The target is a Gfo/Idh/MocA family protein from Agathobaculum sp.: MICGRGPREWASFLFCSAPVDWGARTASACSSPNGRAFFAYVRELVQSGALGKIMRFTGTHDQDQLLDESLPITWRHINKLAGCGALGDLGSHLLSISQFIMGDITKISAVAATVFPKRPKSAGSDEMVDVENEDIMTFMAEYANGAIGQIACSRVVTGRKNYLTYEIQGTKGSVRYDLERMGAAWTK

The starting design is a 65-residue minibinder: MRVYPVEIEIENVRIRDADPDDDDDDDDDDGSYIVFEQEIRVRNPNGNEFDNRFKFVFPSSSSFR

Structure prediction before any mutation:
Amino acid sequence: MICGRGPREWASFLFCSAPVDWGARTASACSSPNGRAFFAYVRELVQSGALGKIMRFTGTHDQDQLLDESLPITWRHINKLAGCGALGDLGSHLLSISQFIMGDITKISAVAATVFPKRPKSAGSDEMVDVENEDIMTFMAEYANGAIGQIACSRVVTGRKNYLTYEIQGTKGSVRYDLERMGAAWTK
Amino acid sequence: MRVYPVEIEIENVRIRDADPDDDDDDDDDDGSYIVFEQEIRVRNPNGNEFDNRFKFVFPSSSSFR
Repeated sequence: MICGRGPREWASFLFCSAPVDWGARTASACSSPNGRAFFAYVRELVQSGALGKIMRFTGTHDQDQLLDESLPITWRHINKLAGCGALGDLGSHLLSISQFIMGDITKISAVAATVFPKRPKSAGSDEMVDVENEDIMTFMAEYANGAIGQIACSRVVTGRKNYLTYEIQGTKGSVRYDLERMGAAWTK
Repeated sequence: MRVYPVEIEIENVRIRDADPDDDDDDDDDDGSYIVFEQEIRVRNPNGNEFDNRFKFVFPSSSSFR
């Protein structure tokens, strides 16, 4: 593939949530029909060899939803209800996308942060309770094909309503997705 | 603010092709899907461990529907 942009600018994730019996946290999202094809398009570029030898996946999934320190504890902050924090809400999507596109992750390591360790018990309350999970997580990964990965997620990012981006970098070309803009592919 | 390393294991419990039978838009849908069922285990430095399971569904082709 020479240079070019992907299809129209929508991209999104298709999820079918498994119900309750897994004891697992699930997420579901609906996308426009045009957005659903982009993941498959990128996977086809990678698997066909159009990008050459894949060297790196990089991605970020950030939201500012819980940035305001005065917001009270929510179910997302409670391990018994949510399990992970930003990993579950945000990071899991990128981990899944990267494996769908790139193949298996063989090694992974991460650093987490809990930026606001305490929050009000309820709106306007003086009683502060502990946040039980992470606000930020940053990952380094190795893929079975020899590529490496950099992945980050945060639920407390200034200035980002729903920032999701990833890029796959190959020796013959790269492809980038940005939820707020368009997917794009290019050659060197 | 507290910064800490975590141990993460990802196990792809099941990766399979699935025929579309109940899609979310009620149109006839001739595309197939790839289902990722993943178990992600996280252990933080105080010994707490969380075992989260996720299900993700991806279209298997880039065709628009």

The site combines a strand edge with a helical surface. Binder R2, Y4 and V6 make backbone hydrogen bonds along the target strand from A110 to T114. Binder F36, F54, F56 and F58 lie against the target's helical stretch from G88 to F100.

All structures and outcomes here are computed from modelled interfaces rather than measured. Each round makes replacements in the parent, the best design so far, and is compared with it.

Round 1. Here V3F+Y4R+P5K+F56Y sharply lowers predicted binding. In the parent, Y4 rests on target A112 and A113 and hydrogen-bonds to T114, while binder F56 covers target S92, H93 and S96. Both patches change at once, and the variant cannot be placed reliably, so the cause stays open.

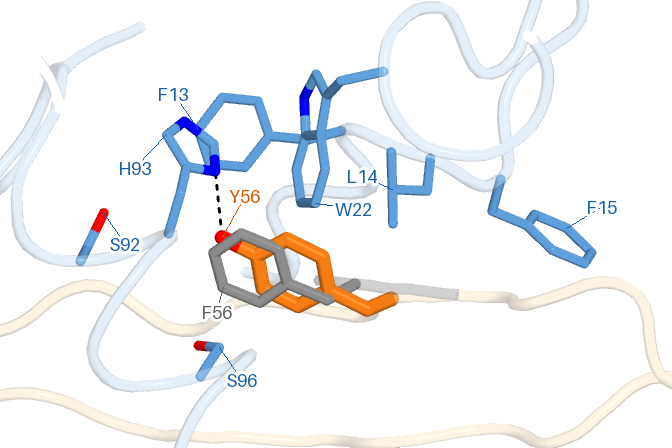
F56Y near target S92, H93 and S96, with the old side chain gray, the new one orange and target residues blue. Only one of the repeated predictions is pictured each time, with dashes for its possible hydrogen bonds; the text counts only contacts that most of the models share.

Round 2 scores M1E+Y4Q+R53E+F64D. Verdict: a predicted loss. Binder M1 originally meets target V115, and binder R53 meets target W22. The set adds three acidic side chains and removes two rings, but there is no trustworthy pose to show which change matters.

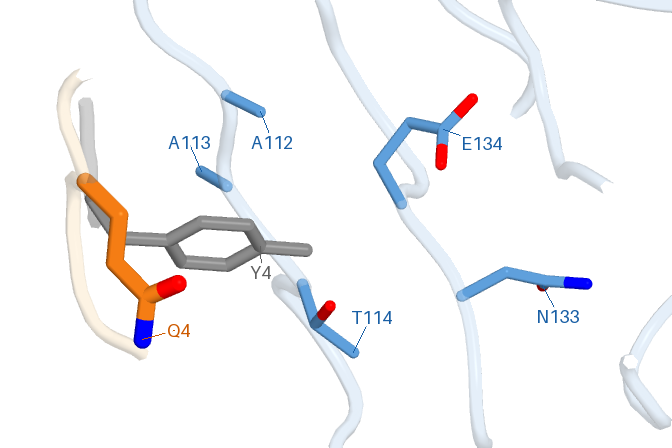
Y4Q beside target A112, A113 and T114.

Round 3. Following Y4F+E37A+N52D+R65I, the binder is expected to bind much less tightly. Phenylalanine lacks the hydroxyl of Y4, and aspartate puts a charge where binder N52 meets target G83 and C84. Either could be costly, though the new arrangement is uncertain.

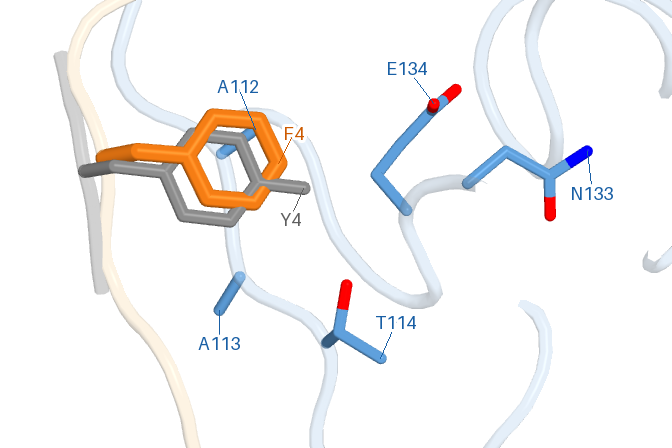
Y4F with target A112, T114, N133 and E134.

Round 4. Here I8W+F36Y+E37Y+F56L greatly weakens modelled binding. The parent's I8 nestles among target I108, A110 and F139, where tryptophan may be too bulky. With other replacements alongside and no dependable pose, that remains a guess.

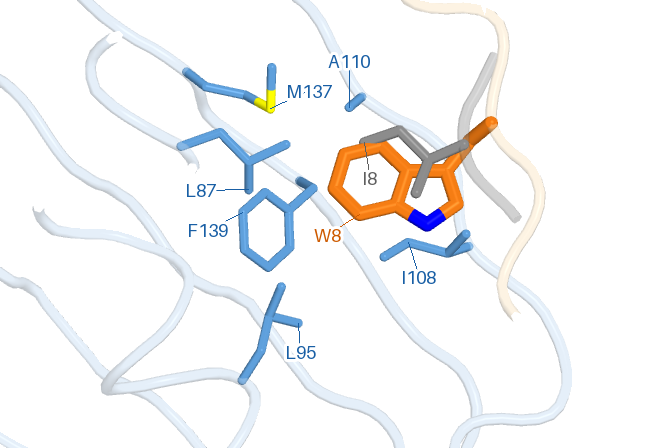
I8W among target I108, A110, M137 and F139.

Round 5 scores I40V. Verdict: a computed loss. Binder I40 only grazes target L87 and L95, yet removing one methyl group leaves the pose unsettled. Such light contacts do not readily explain the result.

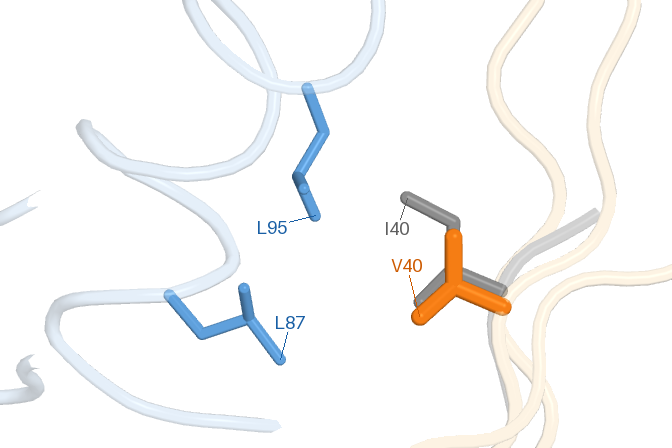
I40V near target L87 and L95.

Round 6. Following F36L, the binder is predicted to hold the target less tightly. The parent's ring leans on target Q99. Leucine may fill that space less well in this parent, but its own contacts cannot be established.

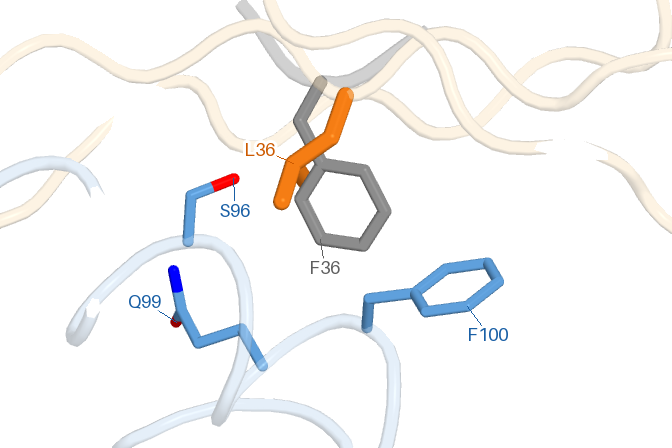
F36L facing target S96, Q99 and F100.

Round 7. Here R2T+R53M+S61N+F64R lowers predicted binding. Binder R2 bonds to target T114 through its backbone, which threonine could also do. Binder R53 lies against target W22, and the other two positions make only glancing contact. No clear pose emerges to separate their effects.

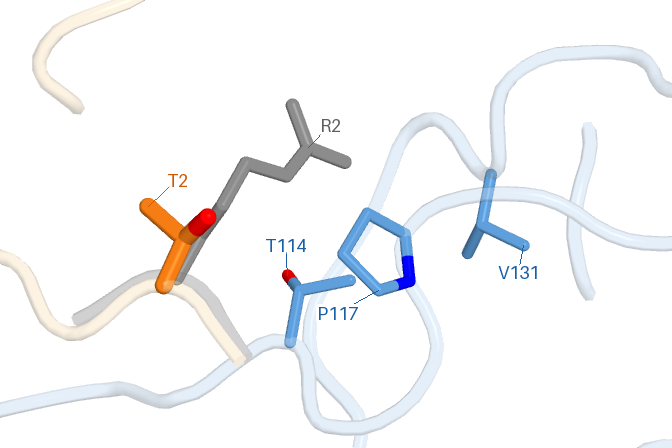
R2T with target T114, P117 and V131.

Round 8 scores R53E alone. Verdict: a predicted loss. Arginine's contact with target W22 disappears, and glutamate finds no lasting partner. The binder shifts and brings its F50 against target C84, apparently without making up the difference. Arginine's long, positive side chain plausibly suits an aromatic neighbour better than a carboxylate does.

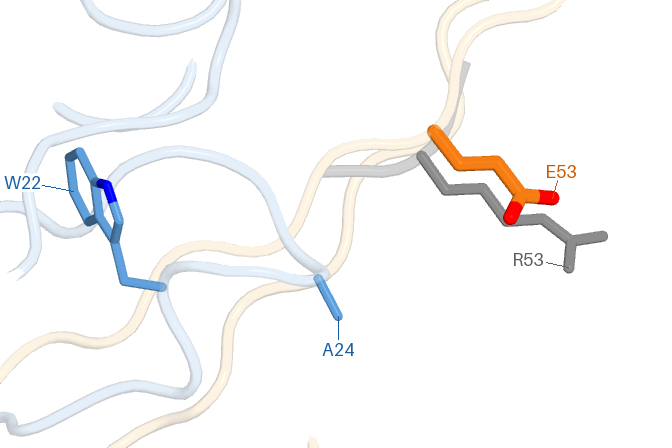
R53E near target W22 and A24.

Round 9. Following I10V, the binder is expected to bind about as tightly as the parent. The pose moves, and the side chain trades target L95 for I108. One hydrophobic contact seems to substitute for another, and the replacement is not kept.

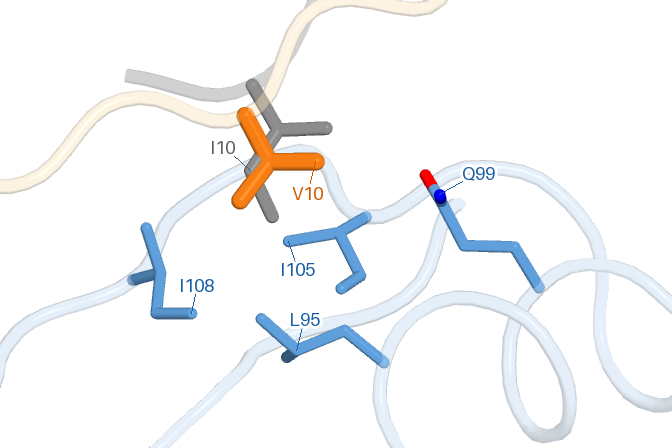
I10V among target L95, I105 and I108.

Round 10. Here I10H+N52L+R53M+R65D cuts computed binding steeply. Histidine brings polarity to a position touching target L95, while methionine removes the charge beside target W22. Both are suspects, but the modelled complex is too uncertain to judge.

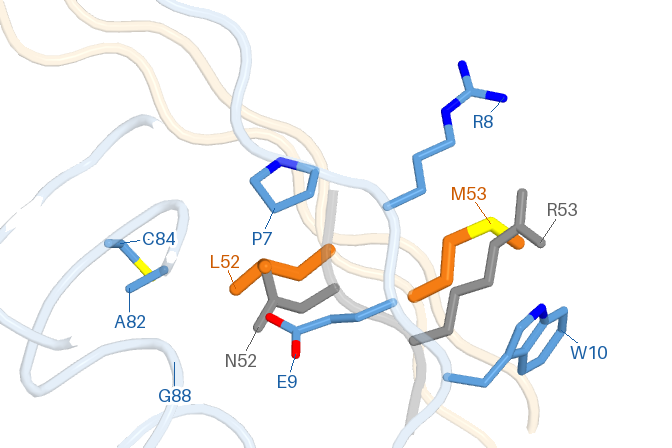
N52L+R53M with target W10, C84 and G88.

Round 11 scores R2Q+V42A+R53Y+F54G. Verdict: a modelled loss. In the parent, F54 lies over target G88 and S92, small residues that leave room for a ring. Glycine would leave that space empty, although the variant has no reliable placement and the other replacements may contribute.

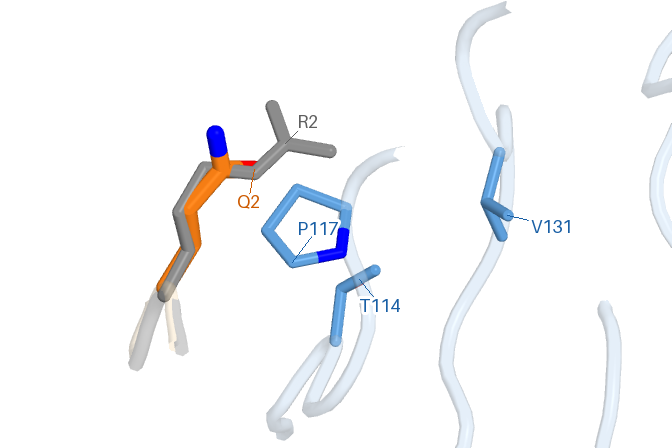
R2Q near target T114, P117 and V131.

Round 12. Following M1I+Y4W+I8A+R65Q, predicted binding is far weaker. Tryptophan enlarges the ring beside target A112 and A113, and alanine removes most of the side chain reaching target I108 and F139. Crowding and a cavity are both possible, with no settled pose to confirm either.

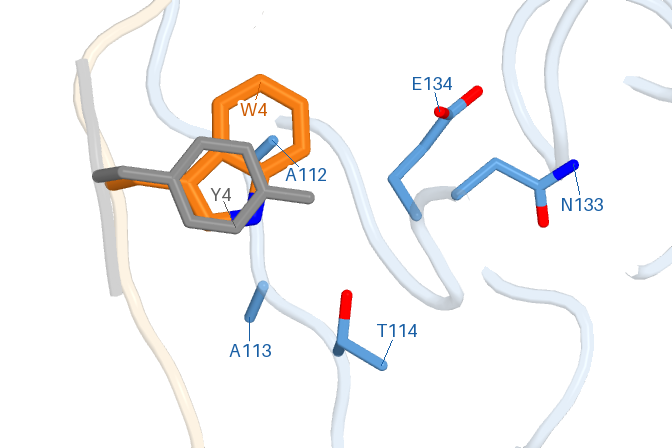
Y4W beside target A112, A113 and T114.

Round 13. Here N12S+R53Q+P59Y+F64R reduces predicted binding. Of these binder positions, only R53 has a substantial contact in the parent, with target W22; binder P59 just brushes target A40 and F100. The new contacts are unresolved, and the starting design remains the parent.

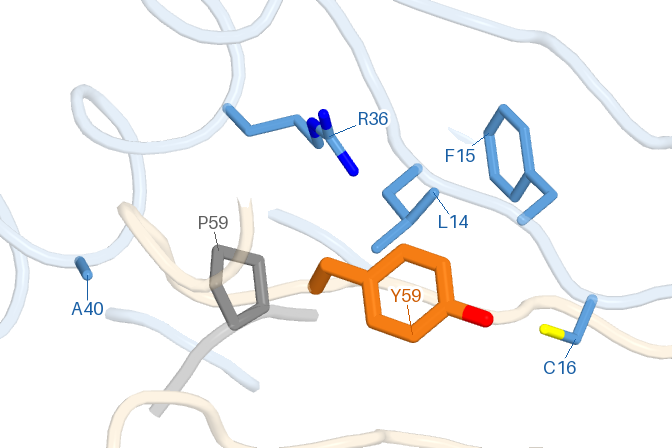
P59Y, with the variant laid onto the earlier design's pose, near target L14, F15 and A40.

Round 14 scores S60L. Verdict: a predicted gain. Serine has no regular partner, whereas leucine reaches lightly toward target A40, R43 and E44. The pose shifts, and binder R14 gains a hydrogen bond to the backbone of target Q99 and a salt bridge with target D104. The benefit may owe more to this repositioning than to leucine's own contacts. S60L is carried forward.

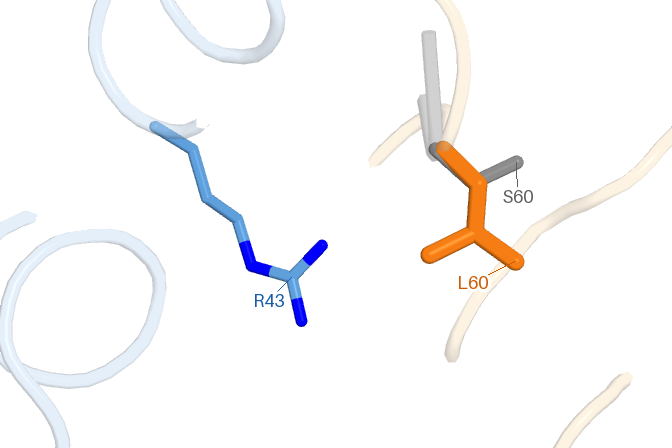
S60L beside target R43.

Round 15. Following I34E+F36L+N52Y+F56H, the binder is expected to bind more tightly. Where I34 hardly reached target R43, glutamate forms a salt bridge with it and also rests on target F100. Binder H56 gives up phenylalanine's contacts with target A27 and S92, but stays against H93 and S96 and hydrogen-bonds to both, a sensible match of polar ring and polar surface.

Binder Y52 extends its position's reach from target C84 to G83 and L87, while binder L36 keeps target S96 and loses Q99. As the pose shifts, binder L60 meets target F100, binder S62 leaves target A40 and Y41, and binder Q38 loses its bond to the backbone of target S96. All four replacements enter the parent. F36L was unfavorable alone, so it may be either helped by its new surroundings or simply carried along.

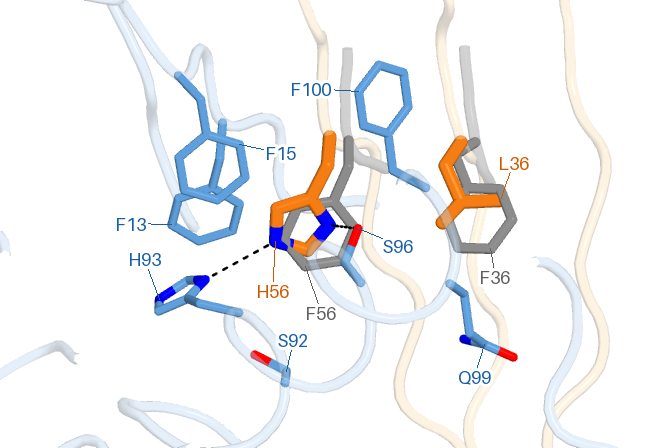
F56H+F36L with target H93, S96, Q99 and F100.

Round 16. Here V13T+Q38M+D51Y+V57A raises predicted binding. Binder T13 hydrogen-bonds to target Q99, where valine had no steady partner. Binder M38 exchanges glutamine's hydrogen bonds to target S92 and Q99 for packing along S92, L95 and S96. Binder Y51 skims target I2, G4 and R8, which aspartate did not engage.

Binder V57 only grazed target F13, but alanine pairs backbone to backbone with F13 and F15 and touches L14, perhaps because a smaller side chain lets the strands approach. In the shifted pose, binder I8 trades target A110 for S109, binder I10 gains target I105 and I108, and binder N12 loses its bonds to target Q99 and D104. The whole set is kept and shares the credit.

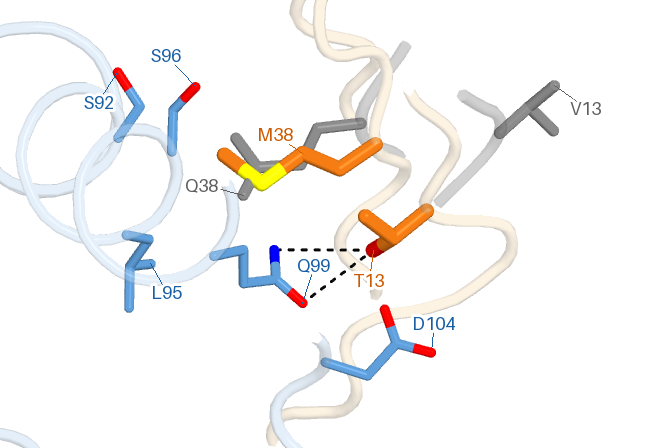
Q38M+V13T near target S92, L95, S96 and Q99.

Round 17 scores I15R. Verdict: predicted to be neutral. Isoleucine touches target F100, while arginine finds no consistent partner. Binder N12 regains its bonds to target Q99 and D104 and binder I8 returns from target S109 to A110, but binder Y4 and I10 lose target A113 and I105, respectively. These changes may roughly cancel, and the parent keeps I15.

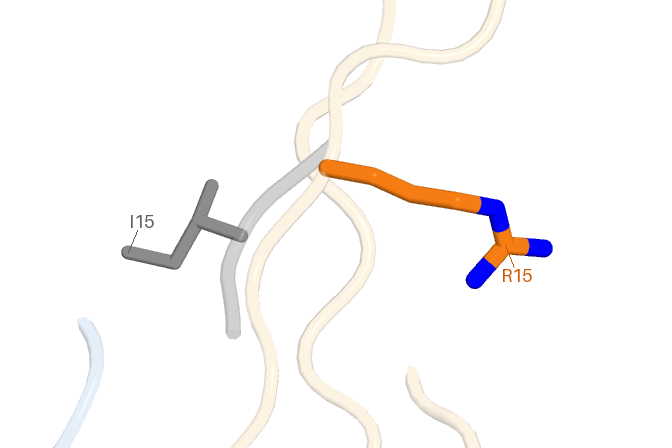
I15R, with the old binder laid onto the new pose and no target residue close enough to draw.

The best design comes from round 16 and carries V13T+I34E+F36L+Q38M+D51Y+N52Y+F56H+V57A+S60L. Its predicted binding is far better than the start's, and its interface is modelled with confidence.

Its sequence is: MRVYPVEIEIENTRIRDADPDDDDDDDDDDGSYEVLEMEIRVRNPNGNEFYYRFKHAFPLSSSFR

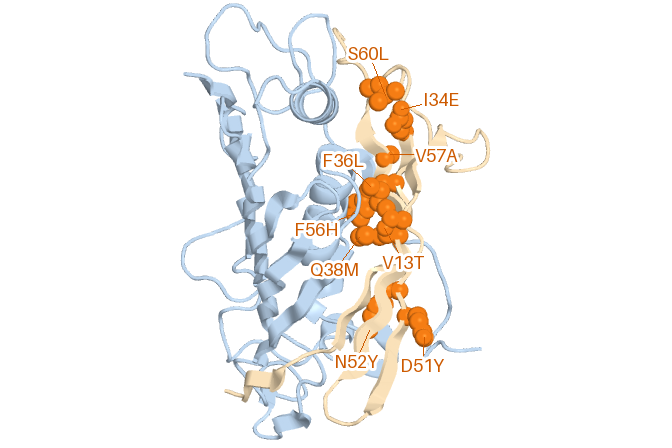
The final complex, with the target pale blue, the binder pale orange and side chains that differ from the start as orange spheres.

What does this target want? The predictions favor backbone pairing along two target strands: binder R2, Y4 and V6 along target A110 to T114, and binder R53, K55 and A57 along target A11 to F15. The best design has a small side chain at 57 and keeps arginine at 53, now against target W10.

They also favor hydrophobic cover with well-placed polar partners. On the binder, that means aliphatic residues at 8, 10, 38 and 40, and rings at 4, 52, 54 and 58. Binder E34 pairs with target R43, binder H56 with target H93 and S96, and binder T13 with target Q99, though each arrived in a group. Leucine at 60 is the only replacement predicted to help on its own.

The clearest things to avoid are glutamate at binder position 53 and trimming I40 to valine, while F36L needs judging in context. Sets that replace binder Y4, I8 or F54 all lower predicted binding too, so those residues are best kept, even though no round isolates them.